# Tuning a nanobody against a bacterial endonuclease

The target was a bacterial endonuclease, or possibly one domain of it, and the binder was a 115-residue nanobody. All structures and binding effects described here were predicted by computer, and none is an experimental result.

Target sequence: MVRHLTVLGLEILGVNVRVGRFEIDIVAREGEVIVVVEVRTRGAGSYVRALDSVTPQKRMRVRRAGTCLWRQRFSRMPGVERMRFDIAAVSFGPDGRVEIEHVRAAF

Starting nanobody: EVQLVESGGGLVQAGESLRLSCAASGSLSSNSFTGWYRQPPGKQREGVAAIFSLGSTFYAESVKGRFAISKANAKNTVYLQMNSLRPEDTAVYYCKVFNDDDDYWGQGTQVTVSS

This is the structural model for those sequences.
Amino acid sequence: MVRHLTVLGLEILGVNVRVGRFEIDIVAREGEVIVVVEVRTRGAGSYVRALDSVTPQKRMRVRRAGTCLWRQRFSRMPGVERMRFDIAAVSFGPDGRVEIEHVRAAF
Amino acid sequence: EVQLVESGGGLVQAGESLRLSCAASGSLSSNSFTGWYRQPPGKQREGVAAIFSLGSTFYAESVKGRFAISKANAKNTVYLQMNSLRPEDTAVYYCKVFNDDDDYWGQGTQVTVSS
């Protein structure tokens, strides 16, 4: 996942980032934007789209974690303008190939 | 607990360079970051630059292209190279480390830039 995001021009700031009781899968940067990435793995035979793989309740929890992260680390950081939330869904093909569906600003 | 020692400040003429150092004692997590902040005379403290343990850097617009933040992992030290200094860069410069939900601040080092 990290390498895929890097190829897409995202700089990784942290992985498994703890914020209070929450844990964020990936915190990355694109220019002046802090990107919170929720990573989902899809089970064998799943056709669930990335947007549908994250429930409204999980989206709310991730947004709350992101709000805490912003207040704790980024609100006073120079060169940062805003935060966004992405979903990256990972699936494994028959050959062991990795497929990633990355949705920018998913919620 | 993390302790920080800043060094490298001083008095210089406009257009000259200085390099600030921030040496940290203690263990820093892979999600930590180190920043430089400054307090100009009579003004509030403002962010200058930051570097994450994974290498990504951030800069205030006012210093982009003139200042460069870097780190030496083996020495647990972060540097701020300040080039093309201007009188408005005059301030006390503070190193800050964010590690495991805590902020740690250095003592401050004075940088004075005369015209």

Residues are numbered sequentially along each chain, not by an antibody scheme.

The starting design lay across strand and helix residues of the target. In CDR1, Asn31 hydrogen-bonded to the backbone of target Val15, and Phe33 rested on target Arg73 and Met77. CDR2 set Phe52, Leu54 and Phe58 against a largely hydrophobic surface around target Leu13, while its Ser56 hydrogen-bonded to target Glu11 and Arg29. From CDR3, Phe98 and Asp101 met the target's helical residues Gln72 and Arg73.

Each step made one mutation in the current lead, the best design up to that point, and was judged against it.

## CDR1 and CDR3 around target Arg73

Step 1 made F33Y in CDR1, and the modelled interface deteriorated. Phe33 had packed against target Arg73 and Met77, whereas the tyrosine kept only Met77. A new backbone hydrogen bond between binder Tyr59 and target Gly79 evidently did not compensate. The starting design remained the lead.

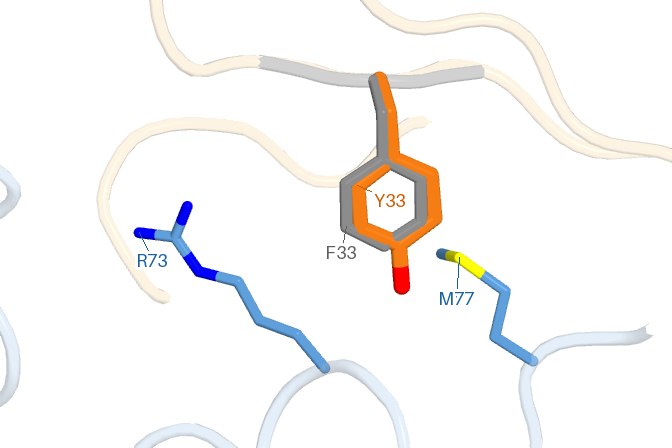
F33Y beside target Arg73 and Met77, with the old side chain in gray, the new one in orange and target residues in blue. In every panel, a dashed line is a polar contact in that particular model; the description keeps to bonds found in a majority of the models.

Step 2 made F98H in CDR3, and predicted affinity increased. Histidine preserved the phenylalanine's packing on target Gln72 and Arg73 and added a hydrogen bond to Arg73. Nearby, the backbone of binder Asp100 gained a hydrogen bond to Arg73, while binder Asp101 lost its salt bridge to that arginine and bonded to the backbone of target Gly20. A ring that can both pack and hydrogen-bond plausibly suits these polar neighbours better than a purely hydrophobic one. F98H was carried forward.

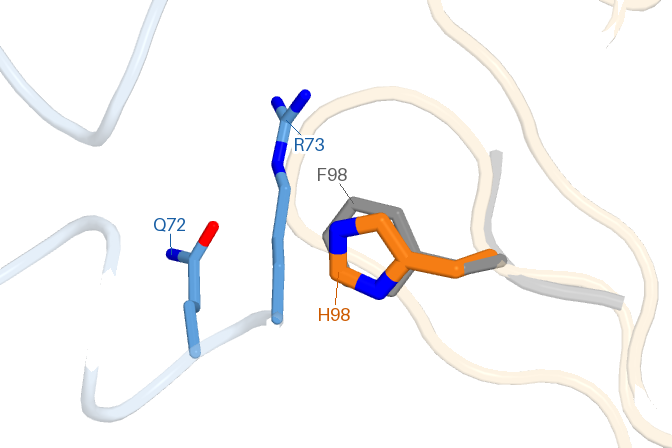
F98H with target Gln72 and Arg73.

In step 3, the CDR1 mutation N31F was expected to hurt binding severely. Asn31 had hydrogen-bonded to the backbone of target Val15 and packed against Val17. The variant could not be placed reliably on the target, so its contacts are unknown. Phenylalanine cannot make the amide's hydrogen bond and needs much more room, and either could have mattered. Asn31 was kept.

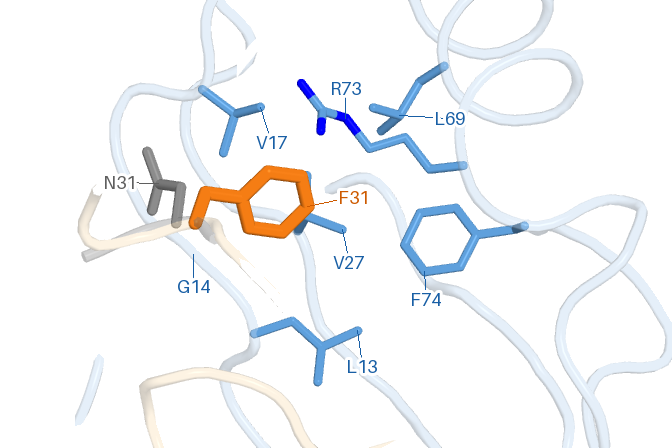
N31F with target Leu13, Gly14, Val17, Val27, Leu69, Arg73 and Phe74.

Step 4 tried F33Y again, now alongside His98, and the variant was inferior by the score. This time the tyrosine retained the packing on both target Arg73 and Met77 and hydrogen-bonded to the Arg73 backbone. Binder Asn31 and Tyr59 gained backbone hydrogen bonds to target Arg73 and Gly79, respectively, while binder Asp100 lost its own to Arg73. Lost packing therefore cannot explain both tyrosine results. One possibility is that taking a hydroxyl out of water here costs more than its bonds repay. The lead kept Phe33.

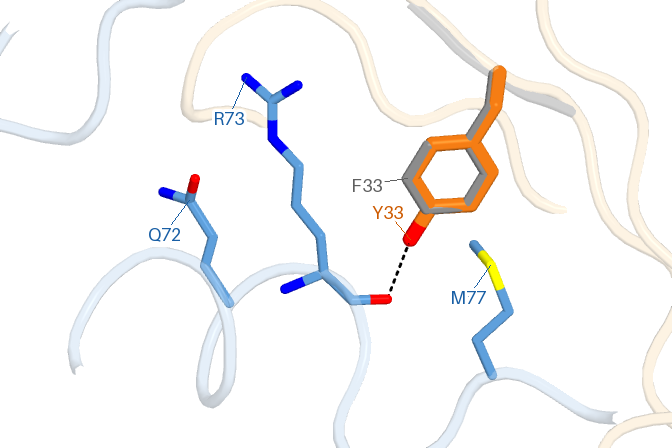
F33Y with target Gln72, Arg73 and Met77.

## CDR2 on the target's strands

With S56A in step 5, predicted affinity decreased. Ser56 had hydrogen-bonded to target Glu11 and Arg29. Alanine still touched Glu11 but made neither bond, and binder Leu54 lost its packing on target Leu13. A hydroxyl can both donate and accept hydrogen bonds, which probably makes serine a good fit between an acidic and a basic side chain. The mutation was dropped.

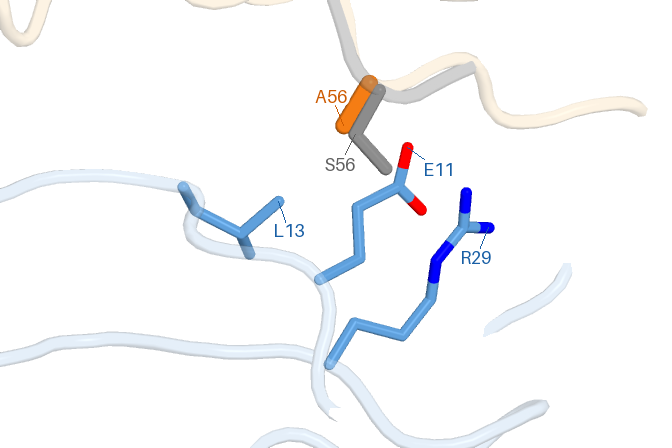
S56A with target Glu11, Leu13 and Arg29.

Step 6 introduced F58W, and the modelled interface deteriorated sharply. Phe58 had nestled among target Leu13, Arg29, Ile34, Met77 and Val80. With tryptophan, no trustworthy binding arrangement emerged. The double ring may be too large for the space these residues enclose, though that could not be confirmed from contacts. Phe58 stayed.

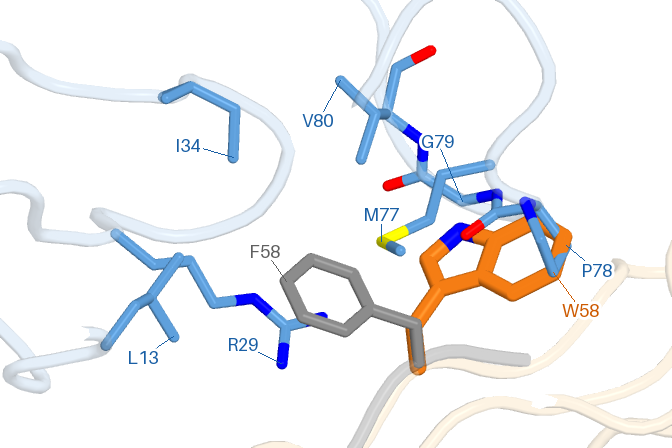
F58W, laid onto the earlier design's pose, with target Leu13, Arg29, Ile34, Met77, Pro78, Gly79 and Val80.

## CDR3 and the margins of the site

Step 7 made D103E in CDR3, and the variant was superior by the score. Neither the aspartate nor the glutamate had a consistent contact with the target, so direct interactions do not explain the result. Elsewhere, binder Asp101 regained its salt bridge to target Arg73, Asn31 picked up packing on target Gly14, and His98 lost its hydrogen bond to Arg73. The longer side chain, with the same charge, may have influenced how the loop settled. This design, carrying F98H and D103E, became the current lead.

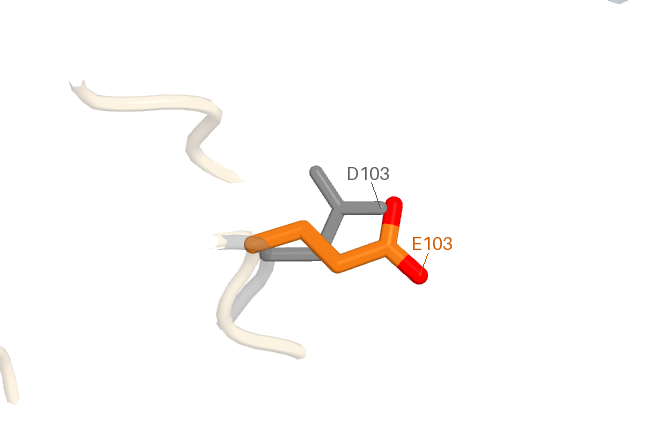
D103E, with no target residue near enough to be drawn.

Y59I, in step 8, left predicted affinity essentially unchanged. Tyr59 in CDR2 only grazed target Pro78 and Gly79, and isoleucine did the same. The close approach of two negative charges, binder Glu61 and target Glu32, disappeared without evident benefit. The mutation was not adopted.

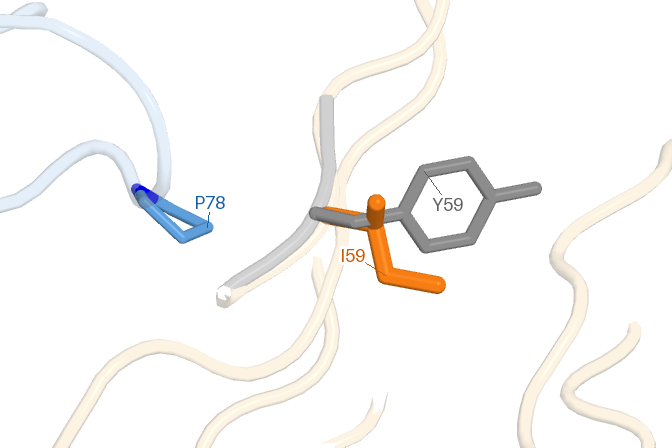
Y59I beside target Pro78.

Step 9 made the reversion H98F, and the modelled interface deteriorated. In the current lead, His98 packed on target Gln72 and Arg73 and hydrogen-bonded to Gln72. Phenylalanine kept the packing but not the bond. Binder Asp100 also lost its backbone bond to target Arg73, and Asn31 its contact with target Gly14. Histidine had now been preferred in two backgrounds, with a different hydrogen-bond partner in each, suggesting that its polarity mattered more than one particular pairing. His98 was retained.

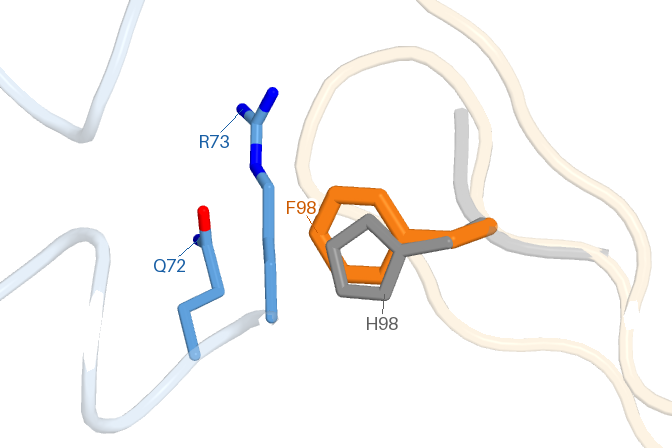
H98F with target Gln72 and Arg73.

## The CDR2 rings near target Leu13 and Met77

In step 10, F58V caused a large decrease in predicted affinity. As with tryptophan, the model found no dependable placement for the nanobody. Valine is hydrophobic but short and branched, and probably could not span the distance from target Leu13 and Ile34 to Met77 and Val80 as the phenyl ring had. The lead was unchanged.

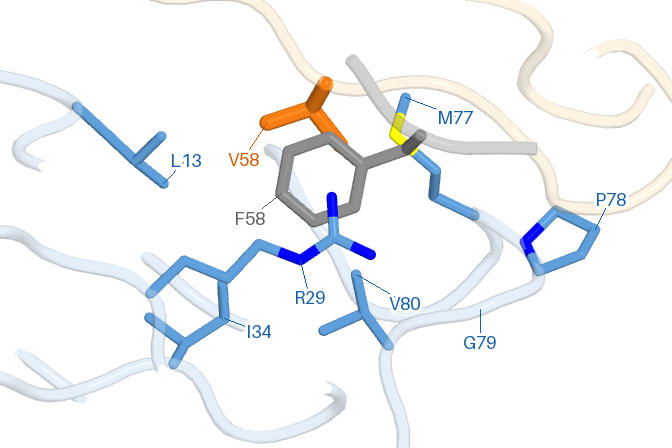
F58V with target Leu13, Arg29, Ile34, Met77, Pro78, Gly79 and Val80.

Step 11 made F52Y, which was far inferior by the score. Phe52 had packed against target Leu13, Phe74 and Met77, and tyrosine lost Met77. Binder Ala50 came into contact with that methionine instead, but Asn31 lost its packing on target Gly14, Leu54 its packing on Leu13, and His98 its bond to Gln72. The hydroxyl seems to have been hard to accommodate among hydrophobic neighbours, unsettling all three CDRs. It was not kept.

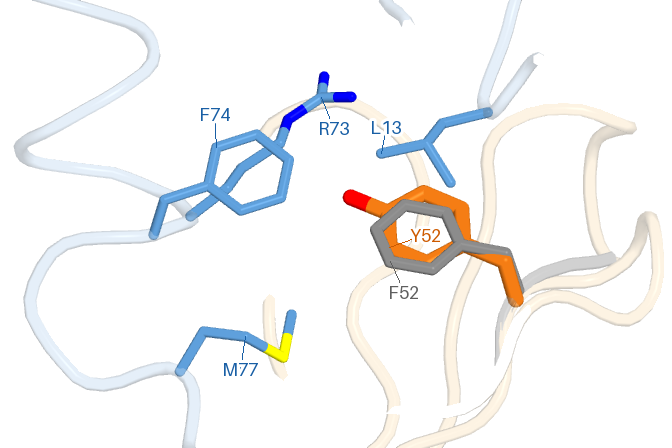
F52Y with target Leu13, Arg73, Phe74 and Met77.

F52I followed in step 12 and was expected to hurt badly as well. Isoleucine touched only target Leu13, giving up Phe74 and Met77. Binder Asn31 lost both its Gly14 contact and its bond to the target Val15 backbone, and Leu54 came away from target Ile12. Both replacements at position 52 had lost Met77 and disturbed neighbouring residues, which suggests that the phenyl ring's exact fit helped seat the surrounding loops. Phe52 stayed.

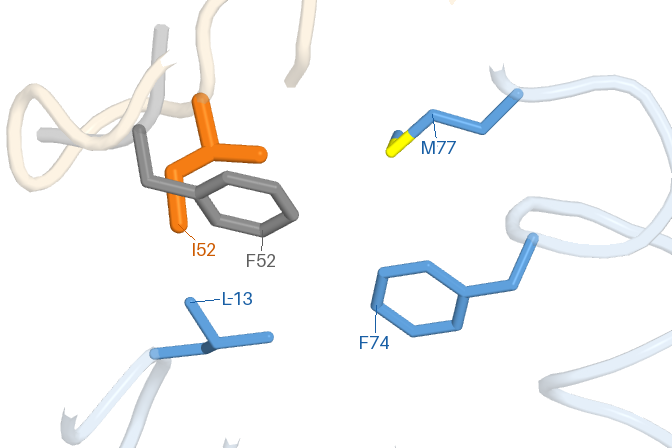
F52I with target Leu13, Phe74 and Met77.

Step 13 repeated F58W, now in the lead containing Glu103, and predicted affinity again decreased steeply. The packing of Phe58 gave way to a complex too uncertain to interpret. The change in CDR3 had apparently done nothing to make the larger ring acceptable, and the mutation was discarded.

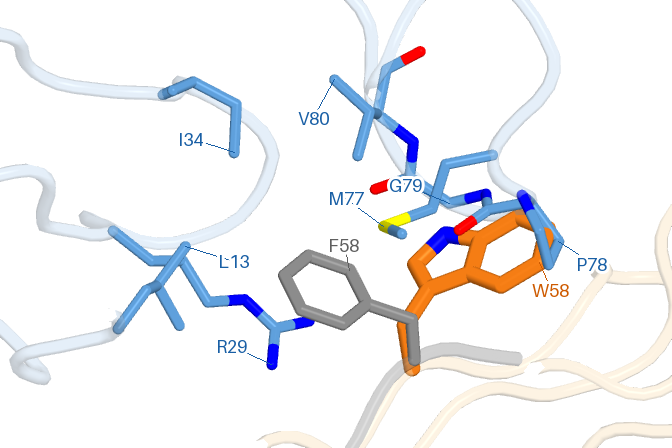
F58W, superimposed on the earlier design's pose, with target Leu13, Arg29, Ile34, Met77, Pro78, Gly79 and Val80.

## Along CDR2 and CDR3

Step 14 made Y59S, and the score was about level with that of the current lead. Serine, like tyrosine, only brushed target Pro78 and Gly79. Aromatic, branched and small polar side chains had all fared alike, so this side chain probably contributed little to the interface. Tyr59 was left in place.

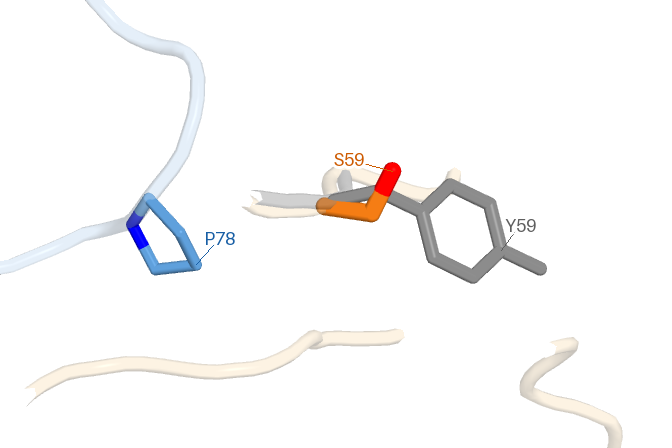
Y59S beside target Pro78.

With D100S in step 15, the modelled interface deteriorated. The hydrogen bond from this CDR3 position to target Arg73 survived, as it came from the backbone. However, binder Asp101 lost its salt bridge to Arg73, and His98 switched its hydrogen bond from target Gln72 to Arg73. The aspartate may have helped shape the loop, or added useful negative charge near the arginine. The salt bridge alone is an uncertain explanation, since step 2 had improved despite losing it. Asp100 was kept.

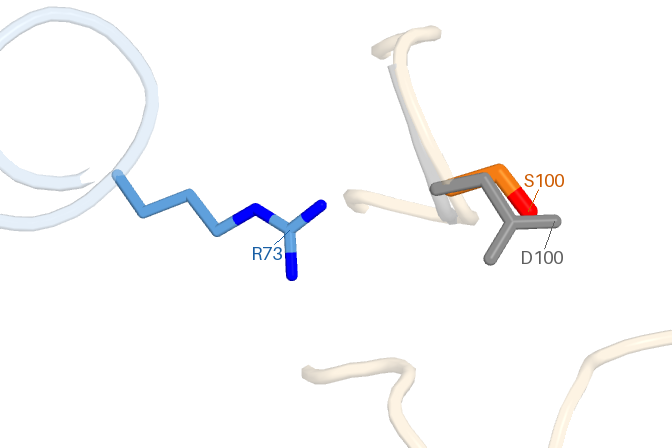
D100S beside target Arg73.

Step 16 made F58Y, and the variant was greatly inferior by the score. Just one added hydroxyl left the model unable to settle on a bound arrangement. Larger, smaller and more polar replacements had all fared this way, pointing to a snug, mostly hydrophobic pocket matched to phenylalanine. The mutation was not carried forward.

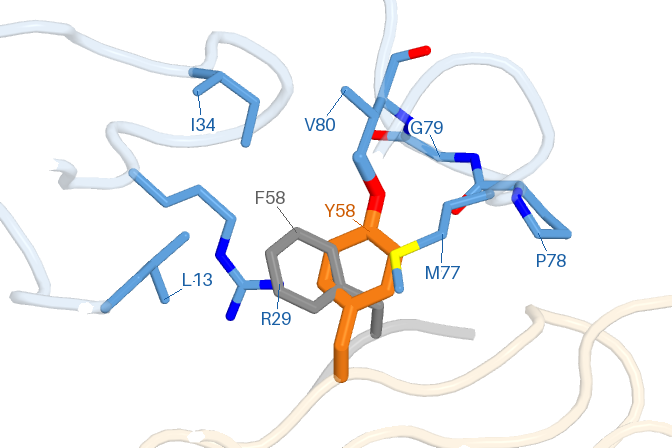
F58Y with target Leu13, Arg29, Ile34, Met77, Pro78, Gly79 and Val80.

## What this target wants from a binder

The best design overall came from step 7 and carried F98H and D103E. It was far superior to the start by the score, and its interface was predicted with confidence.

Final nanobody: EVQLVESGGGLVQAGESLRLSCAASGSLSSNSFTGWYRQPPGKQREGVAAIFSLGSTFYAESVKGRFAISKANAKNTVYLQMNSLRPEDTAVYYCKVHNDDDEYWGQGTQVTVSS

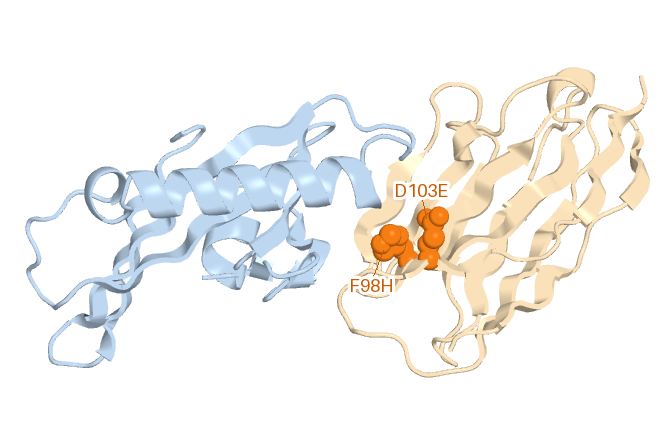
The whole final complex, with the target in pale blue, the binder in pale orange and the side chains that differ from the start as orange spheres.

The predictions favor a hydrophobic core of three binder phenylalanines, all touching target Met77. Phe52 also covers target Leu13 and Phe74, Phe58 sits among Leu13, Arg29, Ile34 and Val80, and Phe33 lies on Arg73. Around this core they favor compact polar side chains: Asn31 at the backbone of target Val15, and Ser56 between target Glu11 and Arg29.

At target Gln72 and Arg73, the predictions favor histidine at binder position 98 within an acidic CDR3 that keeps Asp100. Asp101 also bonds there, although it was never varied. Glutamate is preferred to aspartate at position 103, apparently for indirect reasons, while position 59 tolerates varied side chains.

The changes expected to hurt most are resizing or adding a hydroxyl to the rings at 52 and 58, and placing a bulky hydrophobic ring at 31. Tyrosine at 33, alanine at 56, phenylalanine at 98 and serine at 100 carry smaller but clear predicted costs.